Mutating a nanobody against a carrot glyoxalase-like domain

The nanobody covers a surface made of two helical stretches, the loop leading out of one of them, and a proline in another loop. One stretch presents a tyrosine and glutamates, the other an arginine beside a leucine. This surface belongs to the Glyoxalase At5g48480-like N-terminal domain-containing protein of carrot, Daucus carota subsp. sativus. All structures and binding outcomes described here are computed, and none comes from an experiment.

Target sequence: MSTEGEKGHMNEMKRHIFVDEPYGCEAIEFYKAVFRAVEVNRVYKEIETDDEIKGSVRVVSCELQFCSSIIIVSELTPKSSMLNQKNVAPPRGGTMLVYAKDVESALDLAVRLGSSILKDGKFEKQIKDPYGYIWIIRTGGRAAVVGTSNPQGETKRQRIL

Starting nanobody, 117 residues: QVQLVESGGGLVQAGGSLRLSCAASGIIVRESIMAWYRQDPGKQRALVARIISNGTIQYDDSVKGRFTISRDNAKNTVHLQMNSLKPEDTAVYYCNAIRIREVDDYWGQGTQVTVSS

Backbone model:
């Protein structure tokens, strides 16, 4: 074995998205319901605040499995933003692409849960979720059949082994 | 046992105003997606206004600037202030509630709004 031959390689990339406190847990449930994301890890952290009445707040960070990909959903507070010292707002928004067998069901559920429709095409839907993230939901592509949670196929036609 | 009870509908002249109220029990308004829908005869219910738990509000384009959705968390109620009413606003209006975790729709019985020309 030669571990030195892999110097500087990357093992994994995870997308990190942010949701304002106290909506982190709600957002996690949204993604689990709409995209059949599977919770991998959830942690809570106490963050000191400048609020005279409330000295700290508990925030959540959660790794969600979207088929073969991980998205980390983390809650932000005004204090964590202000303590950046550069007054740089955390990144807002972003675009994700998912493939689903039943894009109509995914769209219907996402809209019922508070998303707005940006595009309603036959082969591609685009939504903005309640937390400011854009999702492109396309037909096509086939999730692995064996043993996987298939976000697009879990409803009516999935094969679970 | 979730219950949604609408009130405030009725007959009003064009240009007038109405305030619809939805009293909720068995569900917490602040933690829910609350909405008003309308139904025209022979058609599916259509979204009028929605307020989600984080306070974000969505309006159908035909009512922007005339209707205002709001909630009173202390009274566990949702309101639709309907100003500058037009005859085409005539419909049955329904209160709707969803808890995200359960993904269950709850509906009120509806309240009739009639706008005379």
């Amino acid at each position: 074995m030669s571990t030195e031959g892999e110097k500087g390689h990357m093992n994994e990339m995870k997308r990190h998205i942010f949701v304002d406190e106290p909506y982190g847990c709600e957002a996690i449930e949204f993604y689990k319901a709409v995209f059949r994301a599977v919770e991998v890890n959830r942690v809570y952290k106490e963050i000191e605040t400048d609020d005279e009445i409330k000295g700290s707040v508990r925030v959540v960070s959660c790794e969600l499995q979207f088929c073969s990909s991980i998205i980390i959903v983390s809650e932000l507070t005004p204090k964590s933003s202000m303590l950046n010292q550069k007054n740089v707002a955390p990144p807002r928004g972003g675009t994700m692409l998912v493939y689903a067998k039943d894009v109509e069901s995914a769209l219907d559920l996402a809209v019922r849960l508070g998303s707005s429709i940006l595009k309603d095409g036959k082969f591609e839907k685009q939504i903005k979720d309640p937390y400011g993230y854009i999702w492109i939901i396309r037909t096509g592509g086939r999730a692995a059949v064996v043993g996987t949670s298939n976000p697009q196929g879990e409803t009516k036609r999935q094969r679970i082994l | 046992q979730v219950q949604l009870v609408e009130s405030g509908g009725g007959l009003v002249q064009a240009g007038g105003s109405l305030r619809l109220s939805c009293a909720a029990s068995g569900i917490i308004v602040r933690e829910s997606i609350m909405a008003w829908y309308r139904q025209d005869p022979g058609k599916q219910r259509a979204l009028v206004a929605r307020i989600i738990s984080n306070g974000t509000i969505q309006y159908d384009d035909s009512v922007k600037g005339r209707f205002t959705i709001s909630r009173d968390n202390a009274k566990n109620t949702v309101h639709l202030q309907m100003n500058s009413l037009k005859p085409e606003d005539t419909a049955v209006y329904y209160c709707n509630a969803i808890r995200i975790r359960e993904v269950d729709d709850y509906w009120g019985q509806g309240t009739q709004v009639t706008v005379s020309s």

In the starting model, I33 of the binder's CDR1 rests against target L113. From CDR2, I52 lies on target P130, S53 hydrogen bonds to target Y23 and E26, and N54 sits against target Y23 while bonding to the backbone of P130. Binder Q58 bonds to the backbone of target G114. CDR3 spans both helical stretches: I100 and R101 face the target's glutamates, while I98, V103 and D105 gather around target R112. Each step mutates the baseline, meaning the best design so far, and is compared with it.

1. The D105E variant should, by prediction, bind the target more tightly than the baseline. This CDR3 residue forms a salt bridge with target R112 both before and after the mutation. Glutamate carries the same charge one methylene farther out, so it may meet the arginine more comfortably, though the contacts themselves show no difference. D105E enters the baseline.

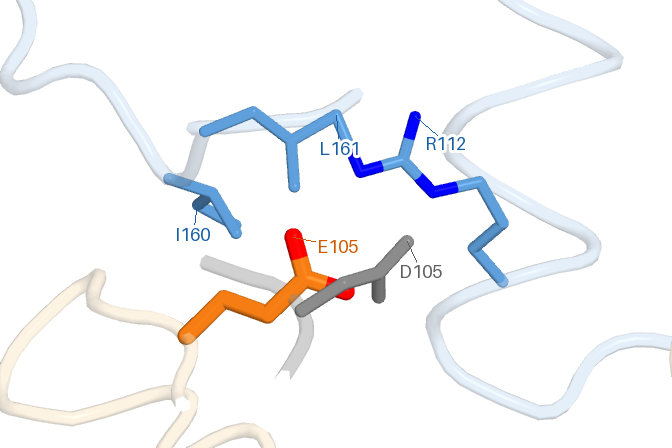
D105E is shown with the old side chain in gray, the new one in orange, and target R112, I160 and L161 in blue. Each close-up shows one of several predicted models, with close polar atoms joined by dashes; the text goes by what most predictions agree on, which may be fewer bonds.

2. What I98S/R101Y does to predicted binding is weaken it greatly. In the baseline, binder I98 lies against target L113 and binder R101 against target E29, but the variant cannot be placed reliably, so there are no new contacts to read. Serine gives up nonpolar surface and tyrosine removes a positive charge beside a glutamate. Either CDR3 mutation could be responsible, and neither is kept.

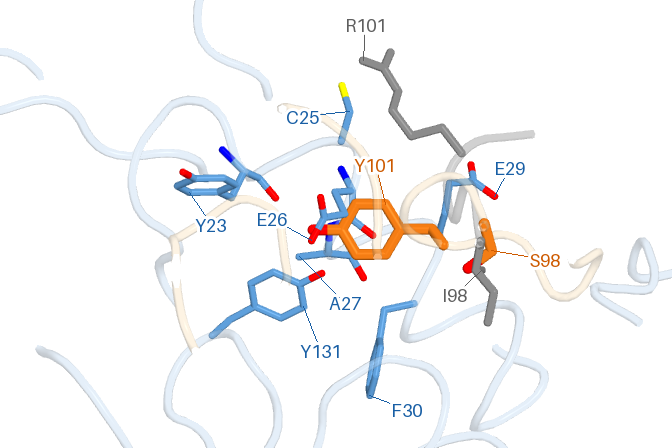
The I98S/R101Y variant is laid onto the earlier design's pose, with target residues including C25, E26 and E29.

3. In terms of modelled binding, S53T/R101I makes the nanobody far superior to the baseline. In CDR2, T53 keeps the hydrogen bond to target E26 and, with its added methyl group, also packs against that residue. In CDR3, I101 settles on target C25 and E26, where the arginine lay along E29. Binder N54 loses its bond to the backbone of target P130. Closer packing around E26 plausibly outweighs that loss, though the credit cannot be divided between the mutations. Both are carried forward.

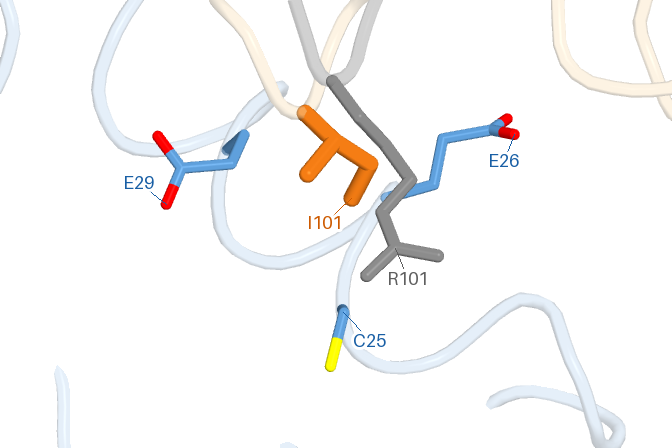
R101I is shown with target C25, E26 and E29.

4. The I98S/V103L variant is expected to bind less tightly than the baseline. Binder I98 covers target R112 and L113, whereas serine only grazes R112. Binder 103 goes from brushing target E29 as valine to resting on A33 as leucine. Neighbours adjust too: binder I101 trades target C25 for E29, and packing against target R112 is lost by binder R50 and gained by E105. Stripping nonpolar bulk from position 98 is a plausible cost, but it is not isolated here. The baseline stands.

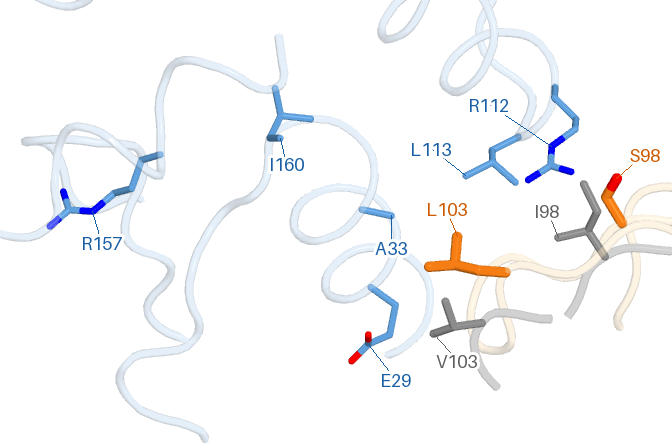
I98S/V103L is shown with target residues including E29, A33, R112 and L113.

5. The computed effect of I52S/N54D is to weaken binding severely. These CDR2 residues lie against the rings of target P130 and Y23, respectively, and the variant has no trustworthy bound arrangement. Serine offers the proline little nonpolar surface, and aspartate brings negative charge toward an already acidic region. Either might explain the result, and the pair is dropped.

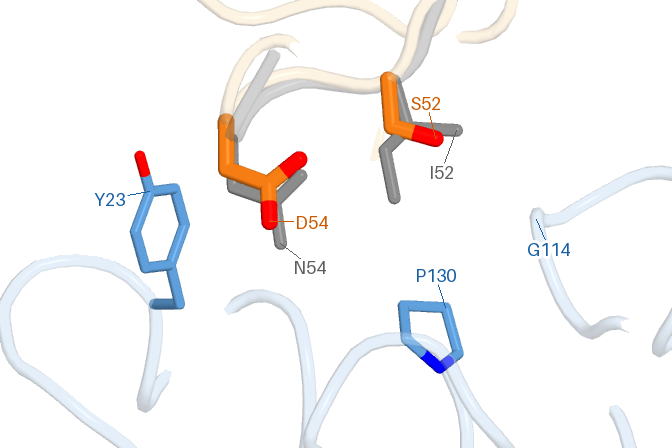
The I52S/N54D variant is laid onto the earlier design's pose beside target Y23, G114 and P130.

6. As a binder, R50V/V103W is predicted to be inferior to the baseline. R50 in CDR2 hydrogen bonds to the backbone of target V111 and R112, which the short, nonpolar valine cannot do. W103 in CDR3 reaches target A33. Binder Y37 gains a hydrogen bond to target R112, but binder Q58 loses one to the backbone of target S115, and binder I98 comes off R112. The new contacts apparently do not repay the lost ones, and neither mutation is retained.

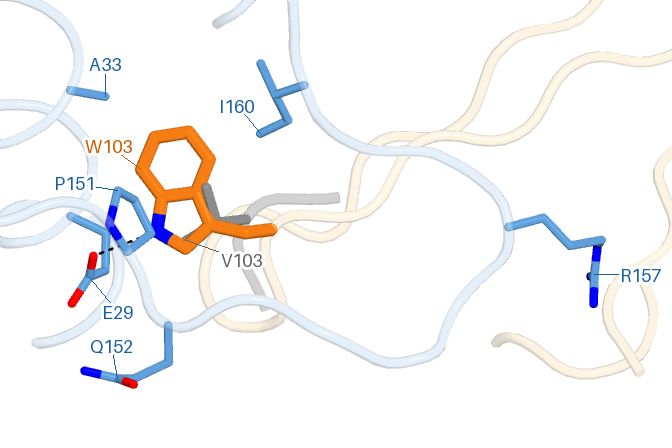
V103W is shown with target residues including E29 and A33.

7. The I101Y/E105F variant should bind far less tightly than the baseline, according to the prediction. In CDR3, Y101 keeps contact with target C25 but not E26, and neighbouring I100 leaves target E29. Binder E105 has no stable partner in the current baseline, while F105 lies against target L109 and R112, so added contact alone is no guarantee of improvement. The tyrosine may fit the acidic helix poorly, or the lost charge at 105 may still matter. The baseline is unchanged.

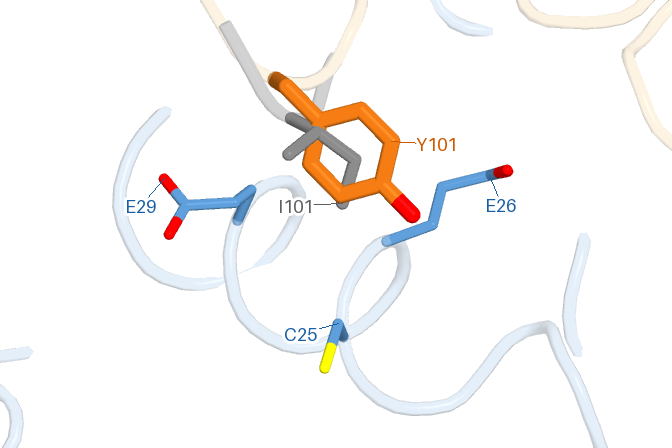
I101Y is shown beside target C25, E26 and E29.

8. What R30N/T53K does to modelled binding is weaken it sharply. Position 30 in CDR1 makes no lasting contact with the target in either form. Binder K53 replaces threonine's hydrogen bond and packing at target E26 with a salt bridge, and also leans on target Y23. That looks attractive, so the contacts do not explain the loss, although a long, flexible lysine may be costly to confine here. Both mutations are discarded.

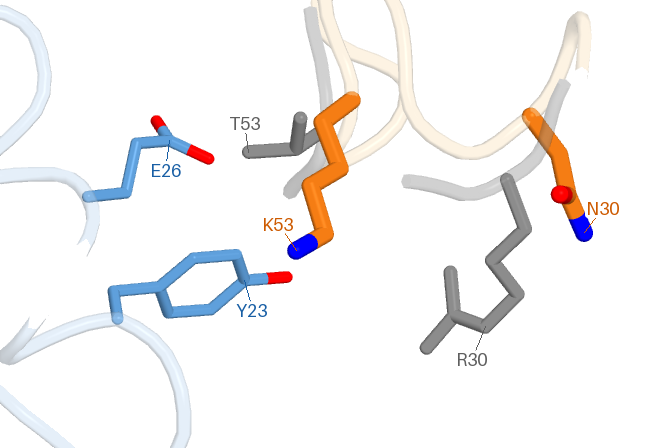
R30N/T53K is shown with target Y23 and E26.

9. In predicted binding, R50H/I98F leaves the nanobody far inferior to the baseline. Binder H50 keeps the backbone hydrogen bond to target V111 and touches G114, but loses the bond to R112. Binder F98 likewise retains target L113 and gives up R112. Nearby, binder Q58 loses its bonds to the backbone of target G114 and S115 and instead touches S116. The rings may together disturb the fit where the helix runs into the loop, and they are not kept.

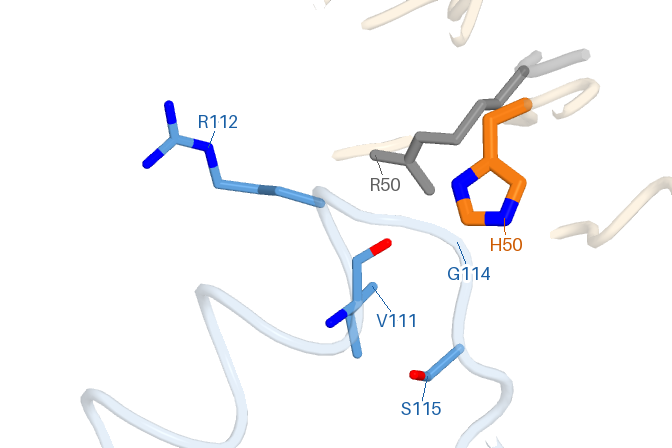
R50H is shown with target V111, R112, G114 and S115.

10. The I98L variant is predicted to bind less tightly than the baseline. Leucine contacts target R112 and L113 just as isoleucine does, and the differences appear around it. Binder R50 stops packing against R112 and binder Q58 loses its bond to target S115, while binder N54 regains its bond to target P130. Since size and hydrophobicity hardly change, the shape of this CDR3 side chain seems to matter. I98 stays.

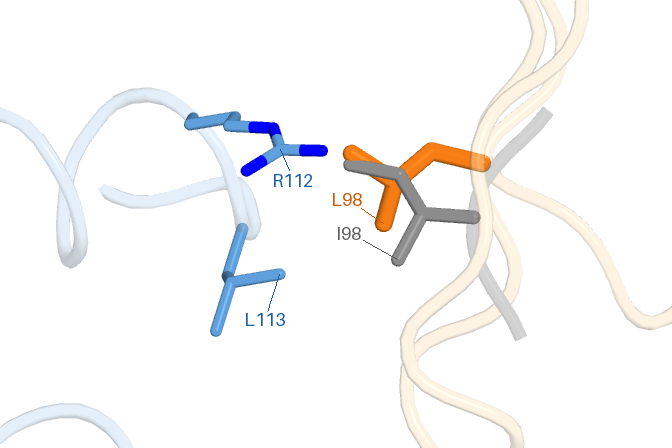
I98L is shown with target R112 and L113.

11. The expected effect of R50S/T53I is a large weakening of binding. The variant's position on the target is too uncertain to assign contacts. In the baseline, these CDR2 residues hydrogen bond to the target, R50 to the backbone of V111 and R112, and T53 to E26. Serine probably lacks the reach for the first role, and isoleucine lacks the hydroxyl for the second. Neither goes forward.

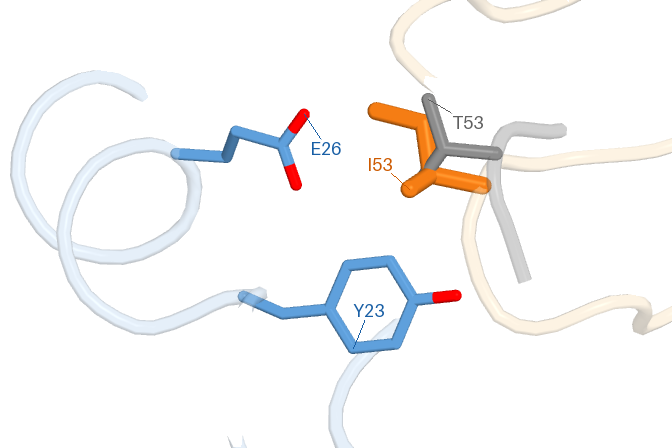
T53I is shown beside target Y23 and E26.

12. For binding the target, N54F is computed to be far inferior to the baseline. The CDR2 asparagine rests on target Y23, while phenylalanine touches Y23, P130 and Y131. This broader contact does not account for the outcome. The ring may crowd the site or displace a useful polar group, and in either case the loss belongs to this mutation alone. N54 is retained.

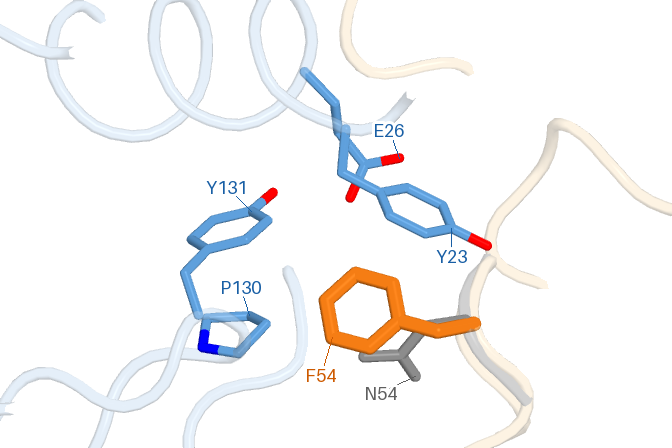
N54F is shown with target Y23, E26, P130 and Y131.

13. The I52L/Q58H variant should bind about as well as the baseline, as modelled. In CDR2, L52 stays on target P130 and extends to G114, while H58 exchanges glutamine's backbone hydrogen bonds at target G114 and S115 for simple contact with G114. Both mutations may be neutral, or a gain may offset a loss. With no clear advantage, the baseline remains.

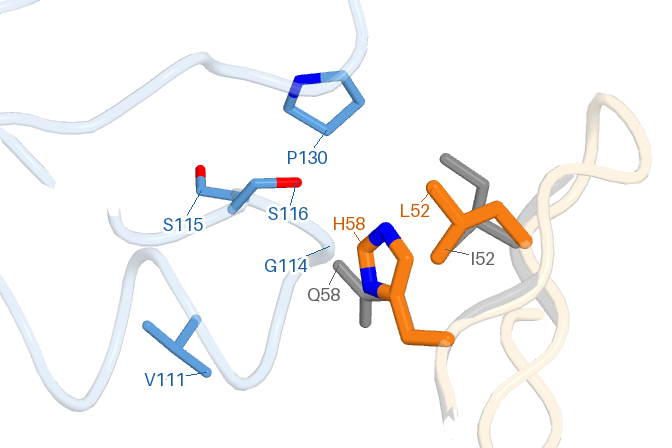
I52L/Q58H is shown with target residues including G114, S115 and P130.

14. What I100V/V103L does to predicted binding is strengthen it. Binder I100 touches target E26, E29 and L113, and the smaller valine keeps only E26. Binder L103 takes over E29 and L113, where V103 only brushed E29. The same leucine went to target A33 in step 4, alongside S98 and I100, so trimming position 100 may make room for it between the helical stretches. Neither CDR3 mutation is tested alone, and they enter the baseline together.

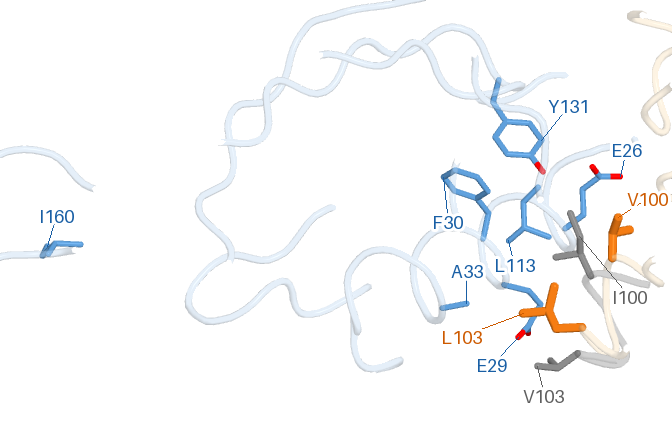
I100V/V103L is shown with target residues including E26, E29 and L113.

15. In terms of expected binding, V100L/L103I makes the nanobody far inferior to the baseline. Binder L100 keeps target E26 and adds L113, while binder I103 holds L113 but shifts from target E29 to A33. Neither now covers E29. This fits the idea that these CDR3 side chains share limited space, although the changed branching at 103 could also be the cause. The pair is set aside.

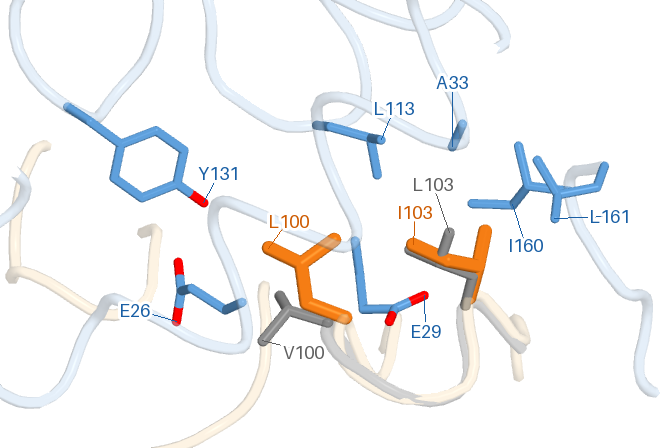
V100L/L103I is shown with the old binder laid onto the new pose, near target E26, E29, A33 and L113.

16. The T53A/I101T variant is predicted to bind far less tightly than the baseline, and it yields no dependable model of the complex. Alanine removes the CDR2 hydroxyl that bonds to target E26, and threonine puts a smaller, more polar side chain where binder I101 covers target C25 and E26. Both plausibly loosen the hold on that glutamate, and neither is kept.

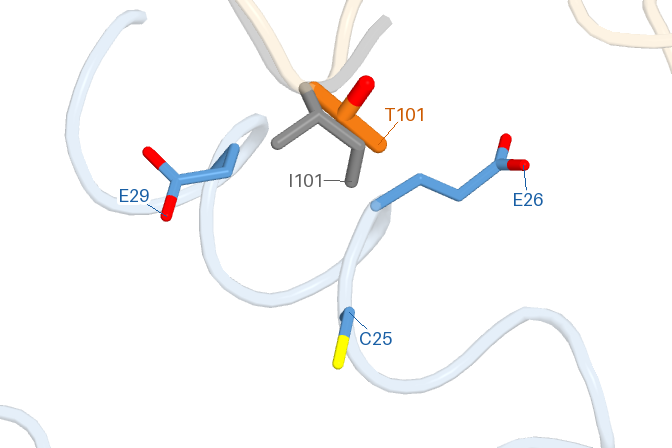
I101T is shown with the variant laid onto the earlier design's pose, beside target C25, E26 and E29.

The best design is the one from step 14, which carries S53T/I100V/R101I/V103L/D105E. It is predicted to bind far better than the starting nanobody, and its interface is modelled with confidence.

Final sequence: QVQLVESGGGLVQAGGSLRLSCAASGIIVRESIMAWYRQDPGKQRALVARIITNGTIQYDDSVKGRFTISRDNAKNTVHLQMNSLKPEDTAVYYCNAIRVIELDEYWGQGTQVTVSS

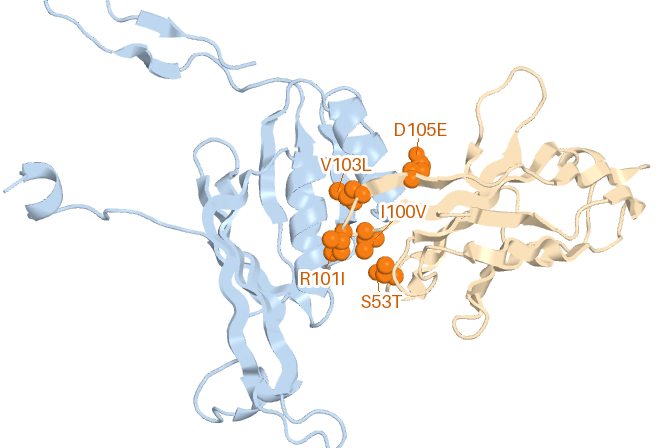
The whole final complex is shown with the target in pale blue, the binder in pale orange, and the side chains that differ from the start as orange spheres.

On the target's acidic helix, the predictions favor close-fitting, uncharged side chains. Binder T53 supplies a hydroxyl and compact packing at target E26, and binder N54 suits target Y23 much better than phenylalanine does. In CDR3, the favored combination is aliphatic: V100 on target E26, I101 on C25 and E26, and L103 reaching from E29 across to L113. Designs with lysine at 53 or arginine at 101 fare worse despite the nearby glutamates, though those comparisons involve other mutations too.

Around target R112, the predictions favor arginine at binder 50 to reach the backbone at the helix end, isoleucine over leucine at 98 against target L113, and glutamate over aspartate at 105 for the salt bridge. Binder I33, never varied, also covers L113. Binder I52 and Q58 hold the target's loops, and tolerate joint replacement by leucine and histidine. The predictions argue against phenylalanine at 54 and, on the weaker evidence of paired mutations, against replacing R50, putting serine at 52 or 98, losing the hydroxyl at 53, or adding aromatic bulk to the contacting face of CDR3.